# Side chains at the HybG interface: an antibody Fv, one replacement at a time

The target is the hydrogenase maturation factor HybG from Kluyvera ascorbata.

Target sequence: MCIGVPGKIVAVGESIHEPAWVEINAIKRQINLSLVCENSPQELLGCWVLVHVGFAMSIIDEDEAGNIMEILKKISGEAIIP

Starting design, an antibody Fv with a VH and a VL chain: VH: QVQLKQSGPGLVQPSQSLSITCTVSGFSLTEDDVHWVRQSPGKGLEWLGVISYSGNTNYNTPFTSRLSINKDNSKSQVFFKMNSLQSNDTAIYYCAREAIRTMPVIDYWGQGTLVTVSA VL: DILLTQSPVILSVSPGERVSFSCRASQSVEQNLHWYQQRTNGSPRLLIKYSSTLESGIPSRFSGSGSGTDFTLSINSVESEDIADYYCQQDYDSVYTFGAGTKLELK

Modelled complex:
């Protein structure tokens, strides 16, 4: 399974049917929250997620996000880009 | 009302450094991003990089070794520094705001700073 | 990098005519395509965001359409104040790119 890219949720809509946005390395990407949203998207604002193919795949904590980012930097030799 | 005001034009000698200050009003640097774009006859509009609301940066690949973007949130100022300028770096340099909360997009631009690198 | 090819280079029209600007991307940018106007000695001005959404304060004679690789900006009745250069820009990729522009002039 491919490793997801960590991103921080920076904007959400009123429902999962409205656009949500994640920040990865200072760049904003539209993201689908349907796999991780249990109640309302507002609860996910500021959370870290693993991003794969336009979806938030799982919620991770900040320490885990930092560890994954460091691994990805070593593999690519460059800044992480979605 | 959103405004981005840039420090004035500069004449730069080859191999010297360029510094531009972008002072913003009408939005907070803790909420929105600021991008840098230059415009030249040879390459047109060229994206240089961004400093995010959280302070993270991302630079266009050709500039990673010589570009530095910093900010002071309390002074509402963004600082652009580029080293080792050559004649092909002559351009108008812009700072521009990216709105984040709804549909992120670059929407407001500074007035531009003409930078001439002497031959 | 994603290349944006704008055509034509110059559009010459009479006031009141309809005009269309083309922007083609070298790969799909979905709807992450924005249009800017730049008047002589001015800074770029956002007109259309995300292919078809009109920016607040922009006259309703401006419209945009397209998705994927083929995008169009239209002015349904050109006015003299519309004389400017028009640029498309994508933010689908982590490196933002601009088209080379189309100049609109009056006959």

Every structure and every binding outcome below comes from a structure prediction model, not from an experiment, so whether any of these designs really binds is unknown. Residues are numbered sequentially along each chain, not by an antibody scheme.

## CDR-H3, CDR-H1 and CDR-H2 of VH

Is predicted binding to the target enhanced by the Pro104Leu variant, a replacement in CDR-H3 of VH?

Result: No, it is predicted to be diminished, by a plain margin, and the starting design stays the incumbent. There, VH Pro104 packs against target Trp21 and Lys28. With Leu104 the model settles on no reliable pose, so the new contacts can't be read. Leucine is nonpolar too, so greasiness alone doesn't seem to be enough here; the difference in size and shape may matter.

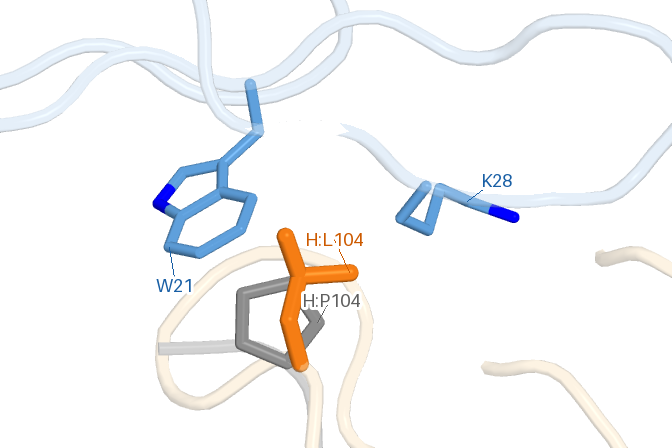
VH Pro104Leu, old side chain gray and new one orange, laid onto the earlier design's pose, with target Trp21 and Lys28 in blue. Only one of the repeated predictions is pictured each time, with dashes for its possible hydrogen bonds; the description keeps to bonds found in a majority of the models.

Would ordering VH Asp33His, in CDR-H1, give me a better binder than I have now?

Result: No, a much worse binder, according to the prediction, so the incumbent is kept. VH Asp33 forms a salt bridge with target Lys28, although it also sits near target Glu23, which carries the same negative charge. The His33 mutant has no dependable pose to inspect. A likely reason for the drop is that histidine can't supply the negative charge that pairs with the lysine.

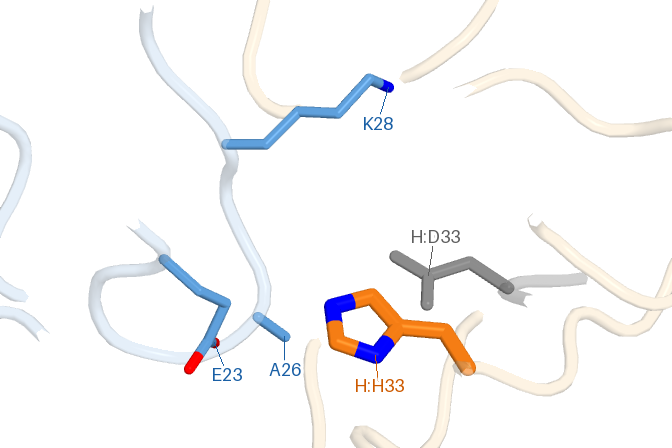
VH Asp33His, with target Glu23, Ala26 and Lys28.

If I introduce Ser54Val in CDR-H2 of VH, does predicted binding go down?

Result: Yes, it drops a long way in the prediction, and the incumbent is unchanged. VH Ser54 makes only slight contact with target Glu23, so little in the old interface foretells so large a loss, and the model offers no trustworthy pose for Val54. One possibility is polarity: valine puts a nonpolar side chain, unable to hydrogen-bond, beside a charged residue.

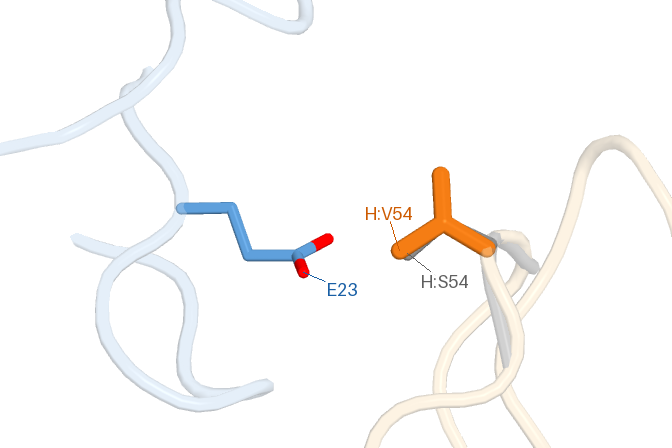
VH Ser54Val, laid onto the earlier design's pose, with target Glu23.

After the Ser52Thr mutation, also in CDR-H2 of VH, is the predicted binding going down?

Result: Yes, it goes down sharply, and the incumbent holds its place. VH Ser52 packs against target Ala26. Threonine keeps the hydroxyl and adds just one methyl group, yet the mutant's pose is too uncertain to interpret. Since polarity is largely preserved, the extra bulk is the likelier problem.

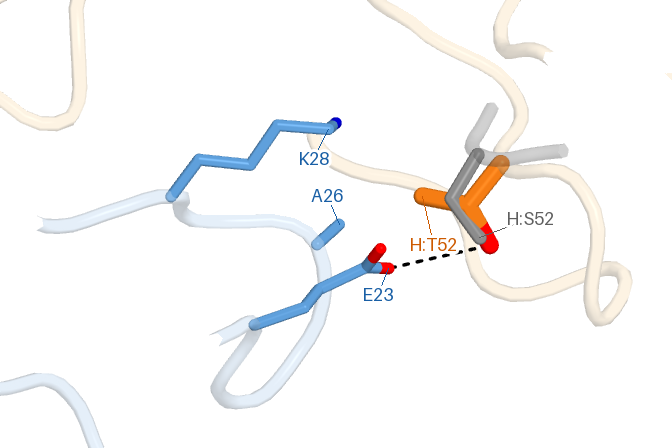
VH Ser52Thr, with target Glu23, Ala26 and Lys28.

## CDR-L3 of VL

Is predicted binding to the target enhanced by the Tyr92Phe variant in VL?

Result: No, it is essentially unaltered in the prediction, and the incumbent remains. VL Tyr92 reaches target Arg29 through a hydrogen bond from its own backbone, not from its side chain. In the mutant that bond is no longer seen, and Phe92 only grazes Arg29. Phenylalanine keeps the aromatic ring and loses the hydroxyl, so that hydroxyl probably contributes little.

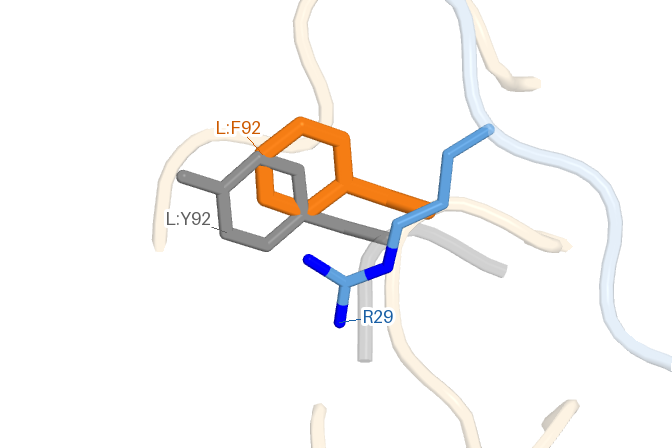
VL Tyr92Phe, with target Arg29.

Would ordering VL Tyr96Asp give me a better binder than I have now?

Result: No, the model expects a far worse one, and the incumbent stands. VL Tyr96 packs its side chain on target Ile27. For Asp96 no pose is predicted with confidence. The inference is simple: a small, charged side chain is a poor substitute for an aromatic ring against a nonpolar isoleucine.

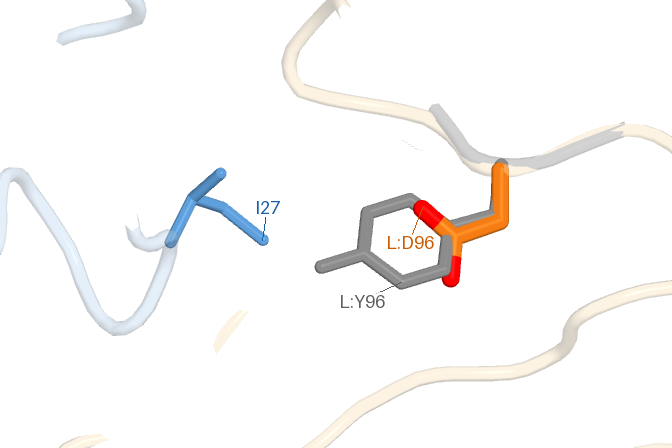
VL Tyr96Asp, laid onto the earlier design's pose, with target Ile27.

If I introduce Tyr96Gln at that same VL position, does predicted binding go down?

Result: Yes, it again drops heavily by prediction, leaving the incumbent as it was. The contact at stake is the same packing on target Ile27, and once more the mutant's pose is unreliable. Glutamine is uncharged, so charge can't be the whole story with Asp96; losing the nonpolar, aromatic surface would account for both mutants.

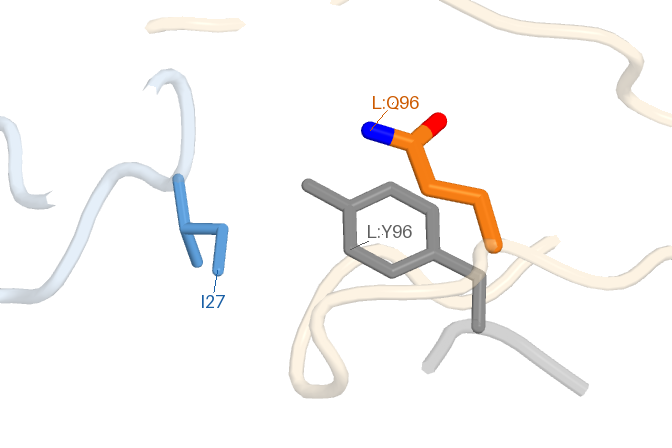
VL Tyr96Gln, with target Ile27.

## CDR-H2, CDR-L2 and CDR-H3

After the Tyr53Leu mutation in CDR-H2 of VH, is the predicted binding going down?

Result: No, it goes up instead, by a plain margin, and this mutant becomes the incumbent. VH Tyr53 packs on target Val10, whereas Leu53 makes only light contact with target Glu23 and Lys28. The gains are next door: VH Ser52 and Ser54 each hydrogen-bond to target Glu23, and VH Asn56 packs on target Ala26. The smaller side chain may leave these neighbors freer to engage.

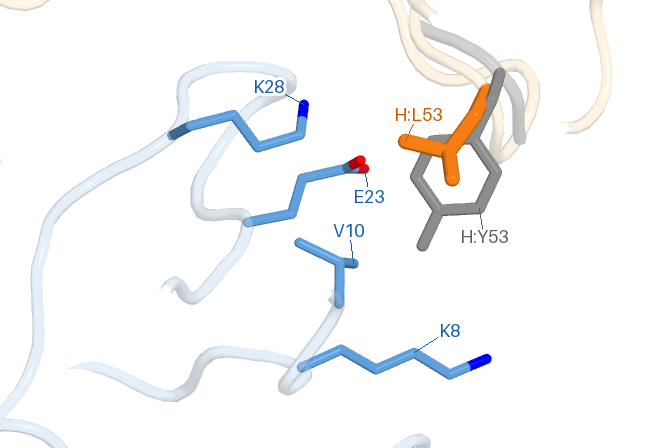
VH Tyr53Leu, with target Lys8, Val10, Glu23 and Lys28.

Is predicted binding to the target enhanced by the Tyr50Trp variant in CDR-L2 of VL?

Result: No, the prediction puts it about level, so the Tyr53Leu mutant stays the incumbent. VL Tyr50 packs on target Trp21, and Trp50 does the same. The backbone of VH Thr102 also gains a hydrogen bond to Trp21, without any clear benefit to the outcome. Both side chains are large and aromatic, which probably explains why one can stand in for the other.

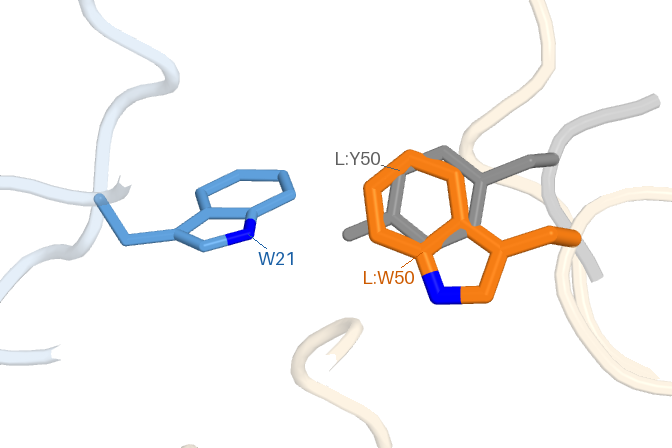
VL Tyr50Trp, with target Trp21.

Would ordering VH Met103Gly, in CDR-H3, give me a better binder than I have now?

Result: Yes, a better binder by prediction, and the replacement is carried forward alongside Tyr53Leu. VH Met103 has no steady contact with the target, so removing its side chain gives up little. Gly103 merely brushes target Trp21. That small contact hardly explains the improvement; relief from a bulky side chain is possible, but the contacts don't show it.

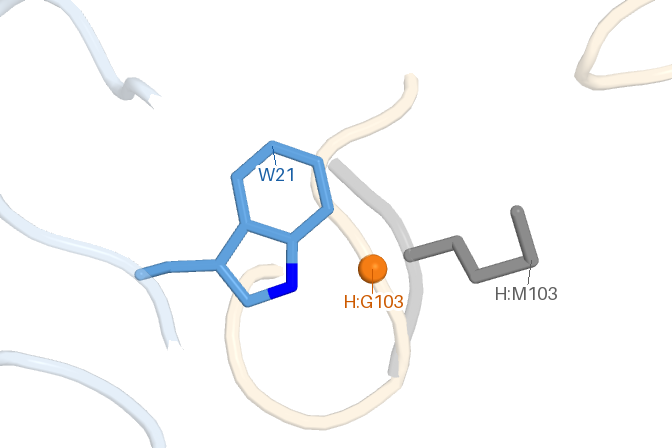
VH Met103Gly, with target Trp21.

## CDR-L3 and CDR-H2, on either side of Ile27

If I introduce Val95Pro in CDR-L3 of VL, does predicted binding go down?

Result: No, it goes up plainly in the model, and the new incumbent carries VH Tyr53Leu, VH Met103Gly and VL Val95Pro. Neither VL Val95 nor Pro95 touches the target steadily. Elsewhere, VH Trp47 and VL Tyr96 now pack on target Ile27, and the side chain of VH Asn58 hydrogen-bonds to the backbone of target Asn25, while VH Leu53 loses its packing on target Val10. The benefit therefore looks indirect, though how proline brings it about isn't shown.

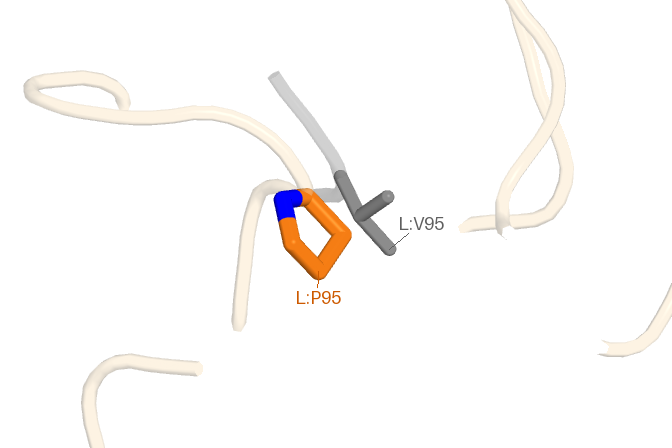
VL Val95Pro, with no target residue close enough to be drawn.

After the Asn58Gly mutation in CDR-H2 of VH, is the predicted binding going down?

Result: Yes, it goes down plainly, and the incumbent is retained. VH Asn58 hydrogen-bonds through its side chain to the backbone of target Asn25 and packs on target Ile27. Gly58 keeps only a faint contact with target Ala26. Glycine has no side chain with which to do either job, which fits the predicted loss.

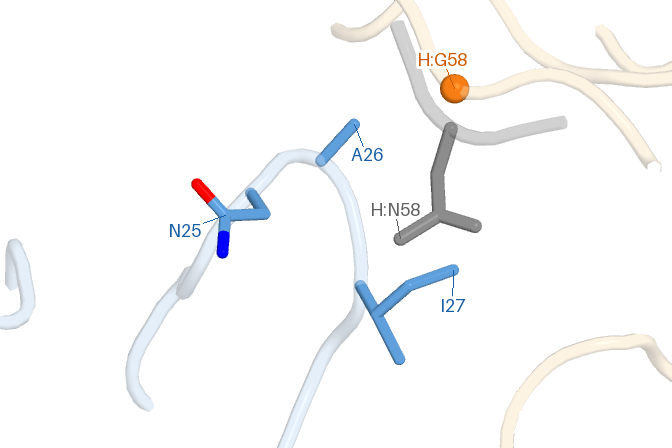
VH Asn58Gly, with target Asn25, Ala26 and Ile27.

Is predicted binding to the target enhanced by the Ser52Lys variant in CDR-H2 of VH?

Result: No, it is greatly diminished in the prediction, and the incumbent survives. VH Ser52 now hydrogen-bonds to target Glu23 as well as packing on target Ala26. A lysine might seem attractive beside a glutamate, but the mutant yields no pose worth reading. Lysine is much longer than serine, and the earlier loss with Thr52 also fits a site with little room to spare.

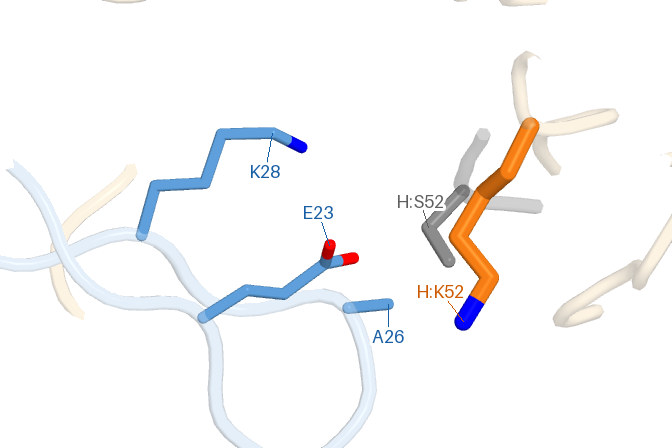
VH Ser52Lys, with target Glu23, Ala26 and Lys28.

Would ordering VL Tyr96Arg, in CDR-L3, give me a better binder than I have now?

Result: No, a far worse binder is predicted, so the incumbent doesn't change. VL Tyr96 packs on target Ile27, but Arg96 finds no lasting contact with the target. VH Trp47 and VL Ser94 lose their packing on Ile27 as well. Arginine is long but charged, so length doesn't appear to replace the aromatic ring, in keeping with the Asp96 and Gln96 mutants.

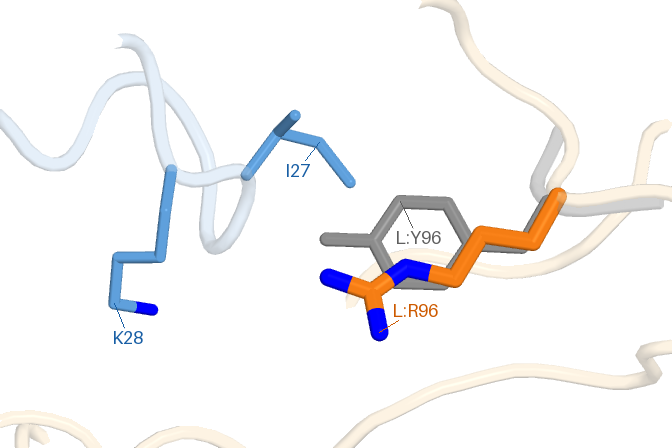
VL Tyr96Arg, with target Ile27 and Lys28.

## CDR-H2 and CDR-H1, around Glu23 and Lys28

If I introduce Val50Trp in CDR-H2 of VH, does predicted binding go down?

Result: Yes, the model has it falling steeply, and the incumbent is kept. VH Val50 touches target Ala26 and Ile27 only lightly, and no convincing pose emerges for Trp50. Tryptophan is far larger than valine, so crowding is the natural suspect.

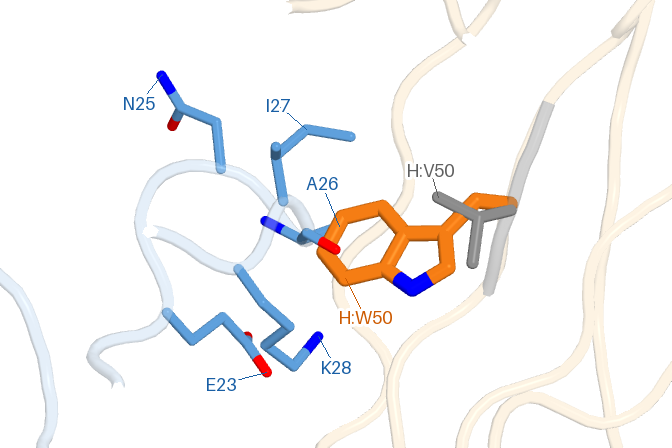
VH Val50Trp, laid onto the earlier design's pose, with target Glu23, Asn25, Ala26, Ile27 and Lys28.

After the Leu53Ala mutation in CDR-H2 of VH, is the predicted binding going down?

Result: No, it stays about level, and the incumbent remains in place. VH Leu53 has only light contacts with target Val10, Glu23 and Lys28, and Ala53 has no steady ones. Trimming this side chain further seems to cost little, which suggests that direct contact at this position matters less than keeping it modest in size.

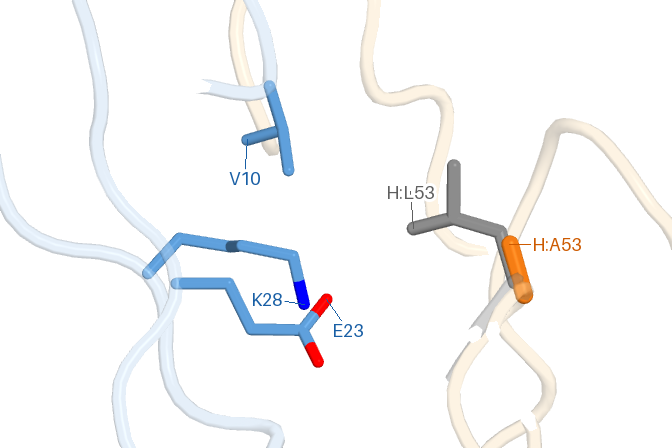
VH Leu53Ala, with target Val10, Glu23 and Lys28.

Is predicted binding to the target enhanced by the Asp33Tyr variant in CDR-H1 of VH?

Result: No, it is strongly diminished by prediction, and the incumbent is unchanged. VH Asp33 has its salt bridge with target Lys28, despite the nearby like charge of target Glu23. Tyr33 instead packs on and hydrogen-bonds to Glu23. VH Glu98 picks up a salt bridge with Lys28, and VH Val50 packs on target Ala26, while VH Asn56 loses its packing there. These gains don't explain the loss, but the mutant, like His33, lacks the acid at position 33.

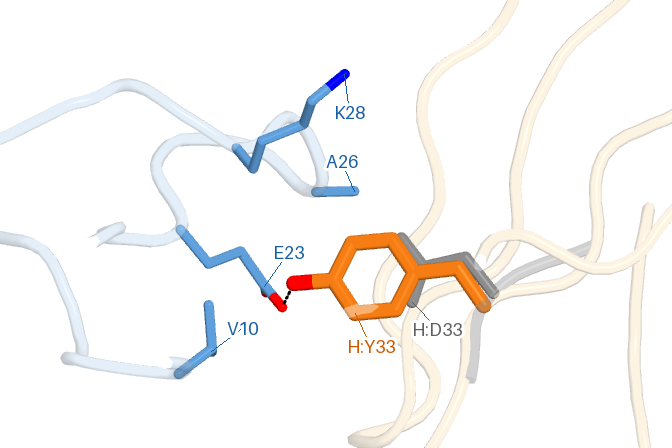
VH Asp33Tyr, with target Val10, Glu23, Ala26 and Lys28.

The overall best is therefore the design with VH Tyr53Leu, VH Met103Gly and VL Val95Pro, predicted to bind far better than the starting design.

Final design: VH: QVQLKQSGPGLVQPSQSLSITCTVSGFSLTEDDVHWVRQSPGKGLEWLGVISLSGNTNYNTPFTSRLSINKDNSKSQVFFKMNSLQSNDTAIYYCAREAIRTGPVIDYWGQGTLVTVSA VL: DILLTQSPVILSVSPGERVSFSCRASQSVEQNLHWYQQRTNGSPRLLIKYSSTLESGIPSRFSGSGSGTDFTLSINSVESEDIADYYCQQDYDSPYTFGAGTKLELK

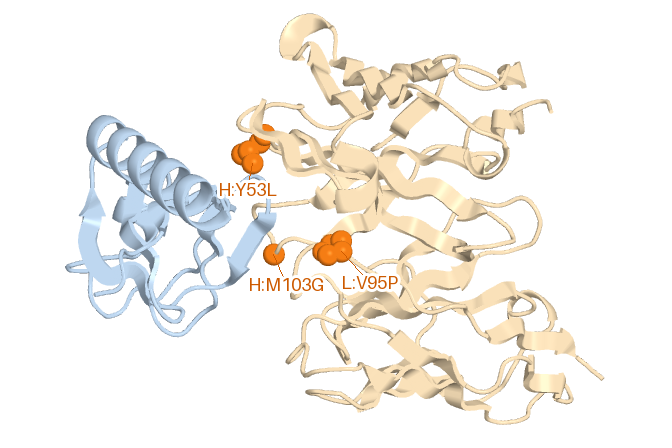
The whole final complex, target pale blue and binder pale orange, with the side chains that differ from the start as orange spheres.

## What this target wants from a binder

The predictions favor an acid at VH 33, facing target Lys28; neither histidine nor tyrosine replaces it. They favor a small serine at VH 52, close to target Glu23 and Ala26, and disfavor both a slightly larger threonine and a long lysine. Serine also looks preferable to valine at VH 54, as does valine to tryptophan at VH 50. Asparagine at VH 58 earns its place through target Asn25 and Ile27, where glycine falls short.

Against the nonpolar face of target Ile27, tyrosine at VL 96 is strongly favored over acidic, basic or neutral polar side chains. Target Trp21 accepts either tyrosine or tryptophan from VL 50, and proline at VH 104 is favored over leucine.

Other positions are more forgiving or act less directly. At VH 53, leucine is favored over tyrosine, and alanine does about as well as leucine. Glycine at VH 103 and proline at VL 95 are favored too, though the contacts don't fully say why. The broad advice from these predictions is to keep the acid and the aromatic ring, avoid bulk near target Ala26, and remember that a residue with little contact of its own can still shift the predicted outcome.